# Antibody substitutions against an AlpA family transcriptional regulator

The antibody Fv covers a mostly helical surface of its target, an AlpA family transcriptional regulator. That surface combines a helix bearing acidic, polar and hydrophobic side chains with a leucine-containing patch near the N-terminus. All structures and binding changes described here come from computation, and none has been measured in the lab.

Target sequence: MERLLTIRDVEQLTGFKKSSVYSFIEAGDFPKPIKIGRSSRWPSGDISDWIHETIQRGRAADLTKEVV

Starting design: VH: QVQLLESGGKLVKPGGSLRLSCAASGFTLGDHYMIWIRQAPGKGLEWISYISKDGKRKIYADSLMGRFTISRDNAKNSLYLQMNSLRTEDTAVYYCARIIVKIDFERLGLVYEKHWGQGTLVTVSS VL: DIVMTQSPLSLPVTPGEPASISCRSSQSLLAFNGNNYLEWYLQKPGQSPQLLIYLASNRASGVPDRFSGSGSGTDFTLKISRVEAEDAGVYYCMQTIQFPWTFGGGTKVEIK

Predicted structure:
């Protein structure tokens, strides 16, 4: 089921703290949230896609060892 | 209703080429990662290729040795596999599958749901 | 590539008895978030493979509770507590931690 995730949800799923997540967003390395009023939310599909692609890129680049 | 239908499988001589198609209906192909998997007669399953939603990332099994090309045309809701320099070892039923990436929130991990097509038989023989 | 090795290759089972299938990987399937990206499939004759277990130990929707998965890292087991006639087919493990995604060689479960 598609969900709109909070930053706390994103932290739990990715293992990165809020400050790192927003640094990745600023660098263009993480999906941008949707604004709903004052709140930032991420569609769960955006997060699952990001995790999937990040895992696959990390394994494919093991020789060079990319870290976000 | 959701359906994937592979086509184009036939008998081809070694060294020949063949293009397989995978037509999607009941869903938007562009929303999904897609893969090709094959199974030689009486043998196990072999993943052979993957393509990202926008088609920009393509990954192939090393066993293909650069002979196959995966592509998609999201406007036509179709996935393709171009097979060149075919060998007898390429004889197999070829399946396309869509990948639905979900989160298991209890486990905090990814679930890769796969929806398979019916398969199309490619025979490479003299 | 990650090599997946299954044993046994063939497993004749009397209905009602348990069955156990082993899968070993050449590299750890344990991801940074503590999950093992190992799946189990059943391919019945003439059918596409059906997912049984995901993330090493979780039953897919609609899968009977007689199926269970366990293991971590490189060693994994699928157990069927009481085999039924409909369980006949070839069982595959598959890793999804990295491309190329690779399958085990299969275990043919035959009902005696």
């Amino acid at each position: 089921m598609e969900r709109l995730l909070t930053i706390r949800d994103v932290e739990q799923l990715t293992g990165f703290k809020k400050s790192s997540v927003y640094s990745f967003i600023e660098a263009g390395d993480f999906p941008k949230p949707i604004k709903i009023g004052r709140s930032s939310r991420w569609p769960s599909g955006d997060i699952s896609d990001w995790i999937h692609e990040t895992i696959q890129r990390g394994r494919a680049a093991d020789l060079t060892k990319e870290v976000v | 209703q959701v359906q994937l239908l592979e086509s184009g499988g036939k008998l081809v001589k070694p060294g020949g080429s063949l293009r397989l198609s995978c037509a999607a209906s009941g869903f938007t192909l562009g929303d999904h990662y897609m893969i090709w998997i094959r199974q030689a007669p009486g043998k196990g399953l072999e993943w052979i290729s993957y393509i990202s939603k926008d088609g920009k990332r393509k990954i192939y099994a090393d066993s293909l040795m650069g002979r196959f090309t995966i592509s998609r045309d999201n406007a036509k809701n179709s996935l393709y596999l171009q097979m060149n320099s075919l060998r007898t070892e390429d004889t197999a039923v070829y399946y396309c599958a869509r990948i639905i990436v979900k989160i298991d929130f209890e486990r905090l991990g990814l679930v890769y749901e796969k929806h398979w097509g019916q398969g199309t038989l490619v025979t490479v023989s003299s | 590539d990650i090599v997946m090795t299954q044993s046994p290759l063939s497993l004749p089972v009397t209905p009602g008895e348990p069955a156990s299938i082993s899968c070993r990987s050449s590299q750890s399937l344990l991801a940074f978030n503590g999950n093992n990206y190992l799946e189990w499939y059943l391919q019945k004759p003439g059918q596409s493979p059906q997912l049984l277990i995901y993330l090493a130990s979780n039953r897919a929707s609609g899968v009977p509770d007689r199926f269970s998965g366990s293991g971590s890292g490189t060693d994994f087991t699928l157990k069927i507590s009481r085999v039924e006639a409909e369980d006949a087919g070839v069982y595959y493990c598959m890793q999804t931690i990295q491309f190329p995604w690779t399958f085990g060689g299969g275990t043919k479960v035959e009902i005696k």

Binder residues are marked HC (heavy chain) or LC (light chain), and unmarked residues belong to the target. Numbering runs sequentially along each chain and follows no antibody scheme.

## LC S28G + LC I97R

LC S28, in CDR-L1, makes no lasting target contact, while LC I97, in CDR-L3, rests against R59. Compared with the starting design, this mutant is predicted to bind better.

LC R97 hydrogen-bonds to the I55 backbone, and LC G28 stays clear of the target. HC Y112 and the LC T96 backbone gain hydrogen bonds to Q56, and LC Y37 meets I55. Arginine's long reach may help seat the light chain, though glycine could contribute indirectly. Both substitutions carry forward.

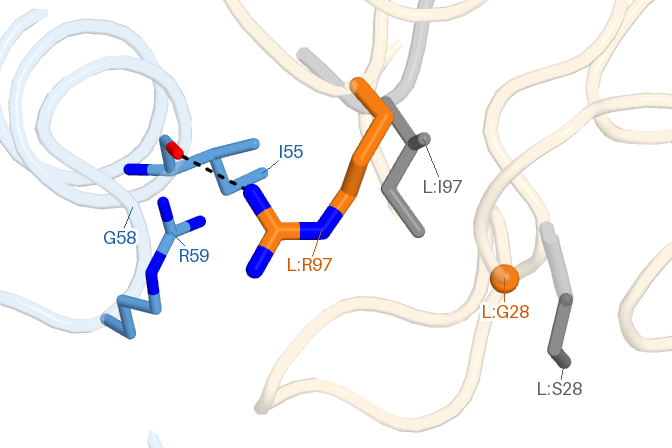
LC I97R and LC S28G with target I55, G58 and R59, showing old side chains in gray, new ones in orange and target residues in blue. Here and below, any dashes link polar atoms that lie close in one sampled model; the description keeps to bonds found in a majority of the models.

## HC G109S + LC R97I

HC G109, in CDR-H3, has no stable contact, and LC R97 bonds to the I55 backbone. The pair is expected to make the antibody bind worse than the best design so far.

HC S109 makes no lasting contact, and LC I97 forms a backbone hydrogen bond to R59. The pose moves, taking LC F32 and LC Y37 off I55 and breaking the bond from HC Y112 to Q56. This partly undoes the earlier gains, suggesting that the arginine supports that arrangement.

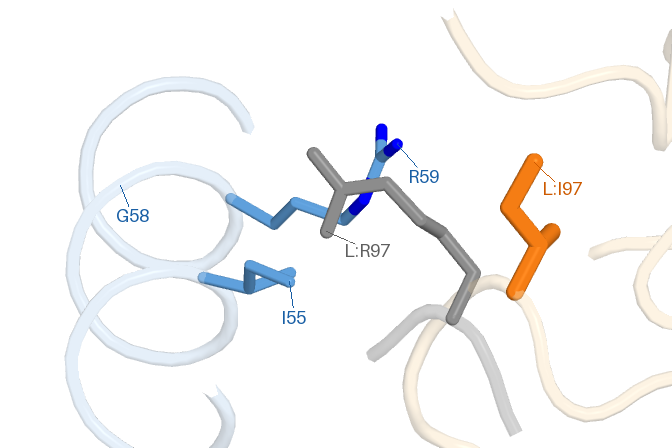
LC R97I with target I55, G58 and R59.

## HC F105W + LC R97N

HC F105, in CDR-H3, lies against R3, L5 and L13, while LC R97 reaches the I55 backbone. The mutant likely ranks below the best design so far as a binder.

HC W105 adds contact with D9, but HC L108 loses L13, and LC N97 only grazes I55 and Q56. Asparagine may be too short to replace arginine, or the larger ring may displace its neighbor.

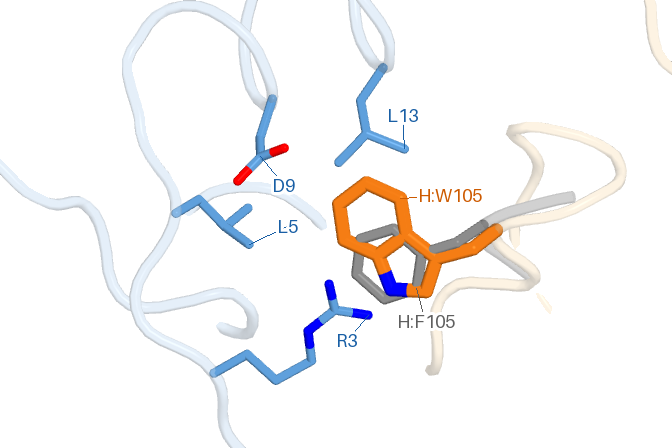
HC F105W with target R3, L5, D9 and L13.

## HC Y50G + HC R57L

In CDR-H2, HC Y50 hydrogen-bonds to H52, and HC R57 brushes E53 and Q56. These substitutions loosen the predicted grip.

Neither replacement holds a contact, and HC Y33 loses its hydrogen bond to D49. Removing two large polar side chains probably leaves this polar face of the helix poorly supported.

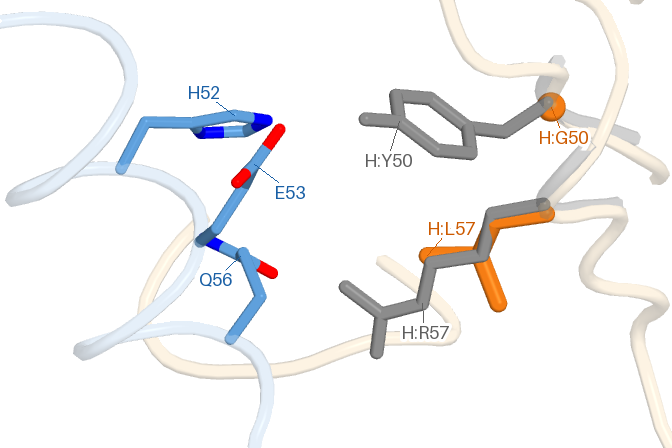
HC R57L and HC Y50G with target H52, E53 and Q56.

## HC Y33H + LC N33V

HC Y33, in CDR-H1, hydrogen-bonds to D49 and E53 and touches H52. LC N33, in CDR-L1, skims L13, I51 and I55. The modelled interaction roughly matches that of the best design so far.

HC H33 keeps the D49 bond and H52 contact. It gives up E53, which instead takes a hydrogen bond from HC Y50 and a salt bridge from HC R57. LC V33 meets T14, and LC F32 gains W50. These gains may offset the loss, and neither substitution is kept.

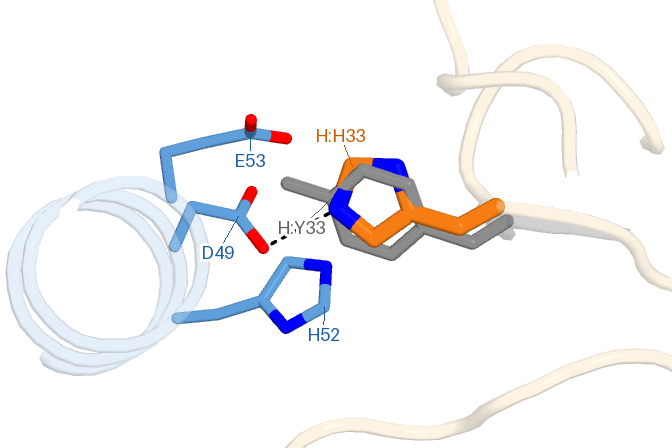
HC Y33H with target D49, H52 and E53.

## HC Y33H + LC N33D

The same histidine replaces HC Y33 beside D49, H52 and E53, while aspartate replaces the lightly engaged LC N33. Predicted binding is about equivalent to that of the best design so far.

HC H33 again holds D49 and H52, and LC D33 just brushes I55. No compensating bonds to E53 appear, so the tyrosine's bond there seems dispensable. Neither substitution is kept.

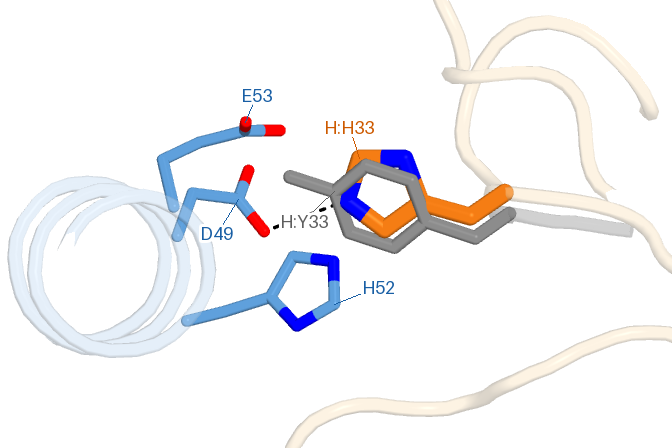
HC Y33H with target D49, H52 and E53.

## LC N33W + LC F99Q

LC N33 skims L13, I51 and I55. LC F99, in CDR-L3, contacts H52 and Q56 and bonds to Q56 through the backbone. The pair makes little difference to computed binding.

LC W33 settles against L13 and I51 and bonds to the L13 backbone. LC Q99 keeps Q56 but loses H52. HC L108 leaves Q12 and L13, and HC Y33 loses its D49 bond. The tryptophan appears to trade one set of contacts for another, and the pair is dropped.

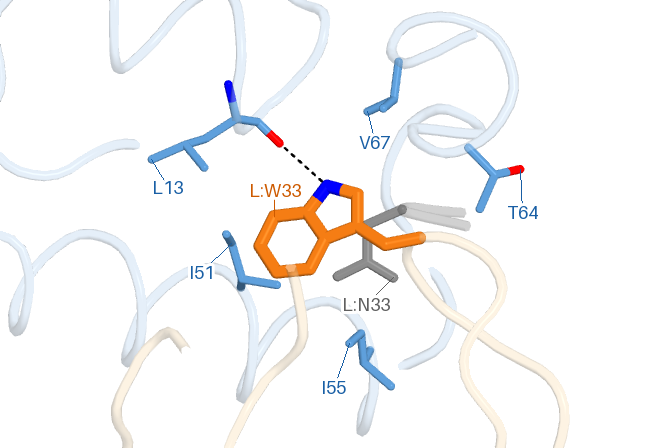
LC N33W with target L13, I51, I55, T64 and V67.

## LC F32L + LC Y37D

Both CDR-L1 rings lie against I55, and LC F32 also touches T54. This mutant is predicted to rank below the best design so far.

Neither new residue stays in contact, and the pose changes. HC Y112 and LC T96 lose their bonds to Q56, and LC R97 loses its bond to I55. The rings probably shelter hydrophobic I55 in a way that a smaller leucine and a charged aspartate cannot.

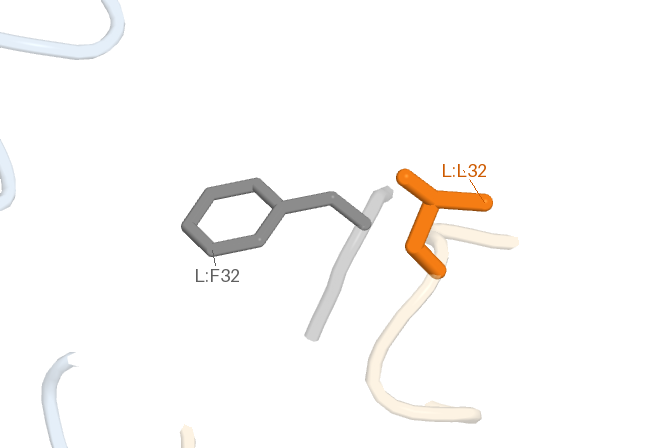
LC F32L, with the old binder laid onto the new pose and no target residue close enough to draw.

## HC F105L + LC W101H

HC F105 covers R3, L5 and L13. LC W101, in CDR-L3, both hydrogen-bonds to Q56 and leans against it. The predicted grip becomes far looser.

HC L105 keeps R3 and L5 but loses L13, and LC H101 disengages. The binder shifts, gaining contacts at E53 and I47 while losing others at D49, I55 and Q56. Shrinking two aromatic residues in separate parts of the interface may remove two supports at once, though their shares are unknown.

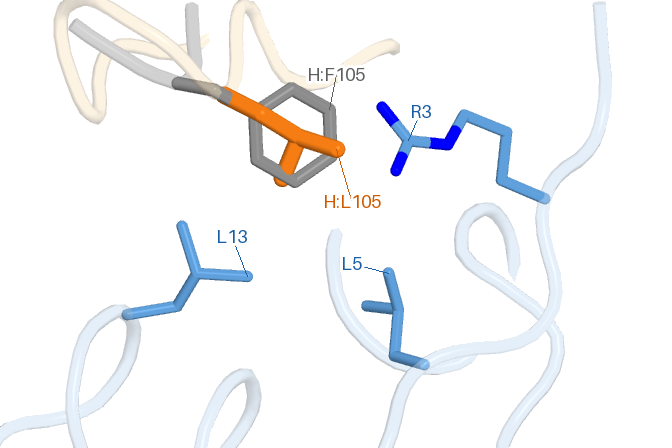
HC F105L with target R3, L5 and L13.

## HC K102G + HC G109S

Neither of these CDR-H3 residues has a lasting target contact. The modelled interaction is stronger than that of the best design so far.

HC G102 only grazes S48, and HC S109 only grazes L13, but their neighbors rearrange. HC L108 gains D9 and a backbone hydrogen bond to Q12. HC F105 exchanges L5 and L13 for S44, and HC L110 leaves H52. Moving the flexible glycine within the loop may allow a better fit. HC G109S also appeared in a mutant with weaker predicted binding, so it cannot be credited alone. Both substitutions carry forward.

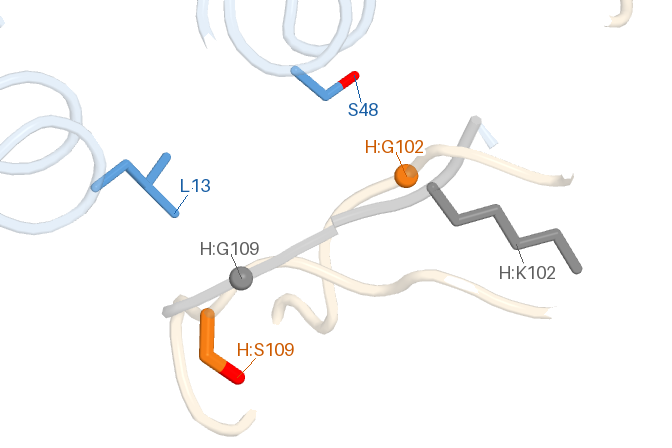
HC K102G and HC G109S with target L13 and S48.

## HC F105H + HC S109A

HC F105 now sits against M1, R3 and S44, and HC S109 brushes L13. The mutant's binding is predicted to be far worse than that of the best design so far.

HC H105 keeps R3 and bonds to the M1 backbone, while HC A109 still brushes L13. The pose moves, and despite gains at S48 and H52, contacts with Q12, I55 and Q56 are lost. A polar ring may suit this site less well than phenylalanine, or the serine may help shape the loop.

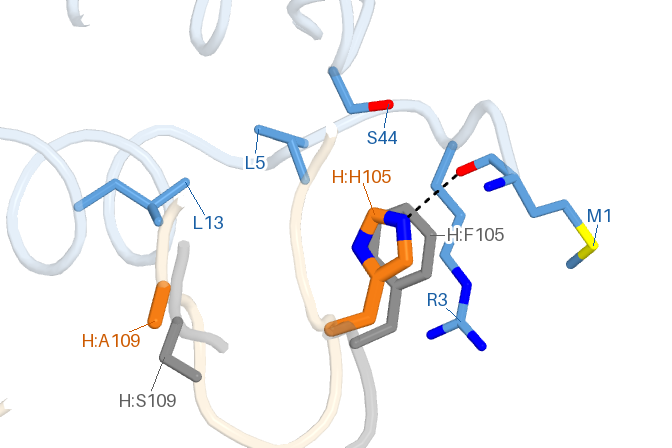
HC F105H and HC S109A with target M1, R3, L5, L13 and S44.

## HC L108Q + HC S109F

HC L108 contacts D9, Q12 and L13 and forms a backbone bond to Q12, while HC S109 lightly meets L13. The pair is expected to make binding far worse.

The mutant yields no reliable binding geometry, so its contacts cannot explain the result. Plausibly, glutamine covers L13 poorly or phenylalanine crowds the loop.

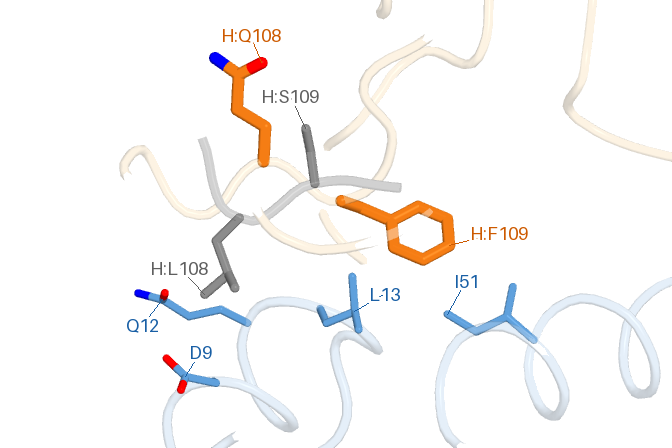
HC L108Q and HC S109F with target D9, Q12, L13 and I51.

## HC L108T + HC L110S

HC L108 covers D9, Q12 and L13, and HC L110 rests on S48. As a binder, this mutant likely ranks far below the best design so far.

Again, no placement can be trusted. Two small polar side chains may leave CDR-H3 with too little hydrophobic surface. Both mutants lacking HC L108 fare badly, although neither isolates it.

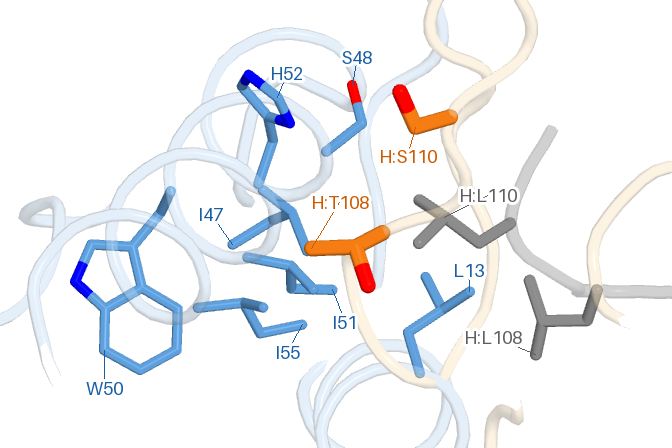
HC L108T and HC L110S, laid onto the earlier design's pose, with target L13, S48, I51, H52 and I55.

## HC Y50F + LC F99Y

HC Y50 hydrogen-bonds to H52, and LC F99 lies against Q56. These substitutions loosen the computed grip.

HC F50 lacks the hydroxyl and only skims H52, while LC Y99 keeps Q56. HC R57 loses a bond to the Q56 backbone, although LC R97 regains its I55 bond and LC W101 meets H52. The missing hydroxyl is a plausible cause, but the one added to the light chain may also matter.

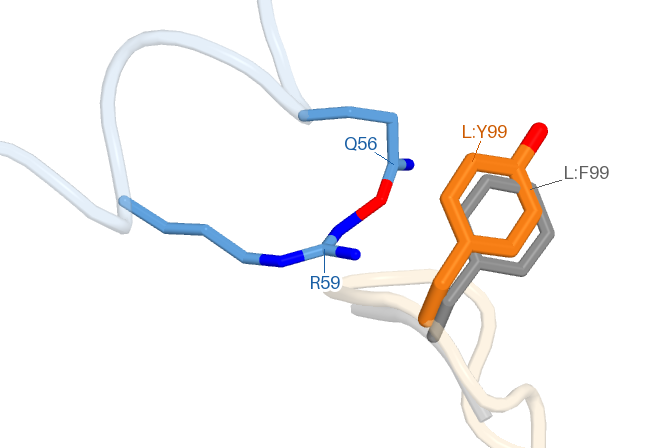
LC F99Y with target Q56 and R59.

## HC Y50Q + LC F32I

HC Y50 bonds to H52, and LC F32 now nestles among F16, W50, T54 and I55. The predicted interaction is far weaker than that of the best design so far.

HC Q50 bonds to both H52 and Q56, but LC I32 leaves the hydrophobic cluster for E66. The binder repositions, with gains and losses across the heavy chain. Preserving the H52 bond is evidently not enough here, and losing either ring could be responsible.

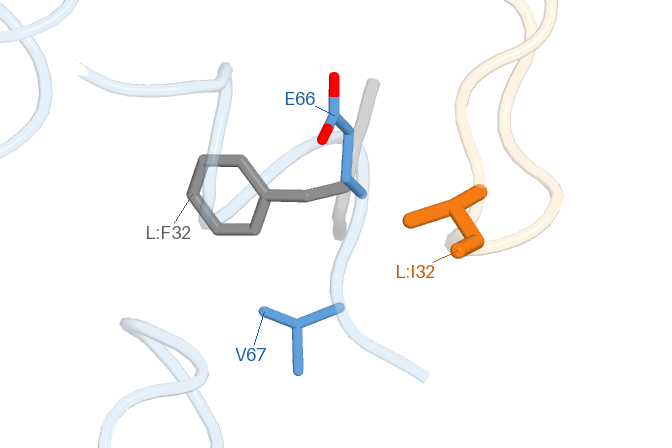
LC F32I, with the old binder laid onto the new pose, beside target E66 and V67.

## The resulting design

The overall best carries HC K102G + HC G109S + LC S28G + LC I97R. It is predicted to bind far better than the starting design, with a confidently modelled interface.

Final sequence: VH: QVQLLESGGKLVKPGGSLRLSCAASGFTLGDHYMIWIRQAPGKGLEWISYISKDGKRKIYADSLMGRFTISRDNAKNSLYLQMNSLRTEDTAVYYCARIIVGIDFERLSLVYEKHWGQGTLVTVSS VL: DIVMTQSPLSLPVTPGEPASISCRSSQGLLAFNGNNYLEWYLQKPGQSPQLLIYLASNRASGVPDRFSGSGSGTDFTLKISRVEAEDAGVYYCMQTRQFPWTFGGGTKVEIK

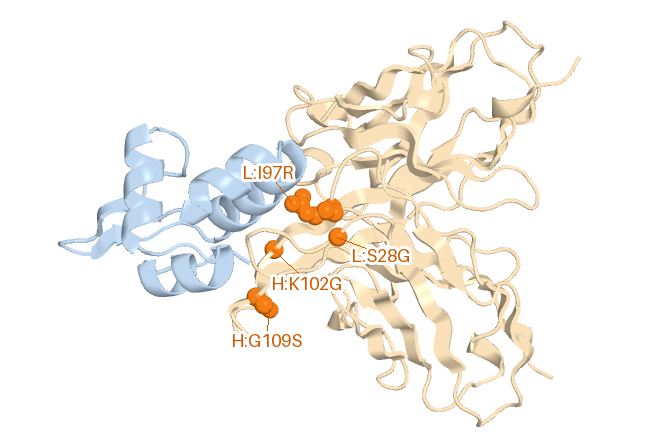
The whole final complex, with the target in pale blue, the binder in pale orange and side chains that differ from the start as orange spheres.

## What this target wants

Because every mutant pairs two substitutions, preferences at single positions remain inferences. The predictions favor hydrophobic cover in two places. CDR-H3 spans the surface from the N-terminus to S48 with HC I103, HC F105, HC L108 and HC L110, and fits best with HC G102 and HC S109 together. On the light chain, aromatic LC F32 fills the site among F16, W50, T54 and I55, while LC Y37 also covers I55.

Along the helix, the predictions favor rings that can hydrogen-bond: HC Y50 and HC Y112 at H52, and LC W101 at Q56. HC K53 pairs with D49 throughout the start and final comparison, but is never substituted. Arginine is preferred at LC 97, although in the final model it sits near the like-charged R59 without its I55 bond, so its role is uncertain.

HC 33 tolerates histidine, and LC 33 accepts varied side chains without a net gain. The changes to avoid are smaller or more polar replacements for the CDR-H3 leucines, replacement of HC F105, and loss of the rings around H52, I55 and Q56.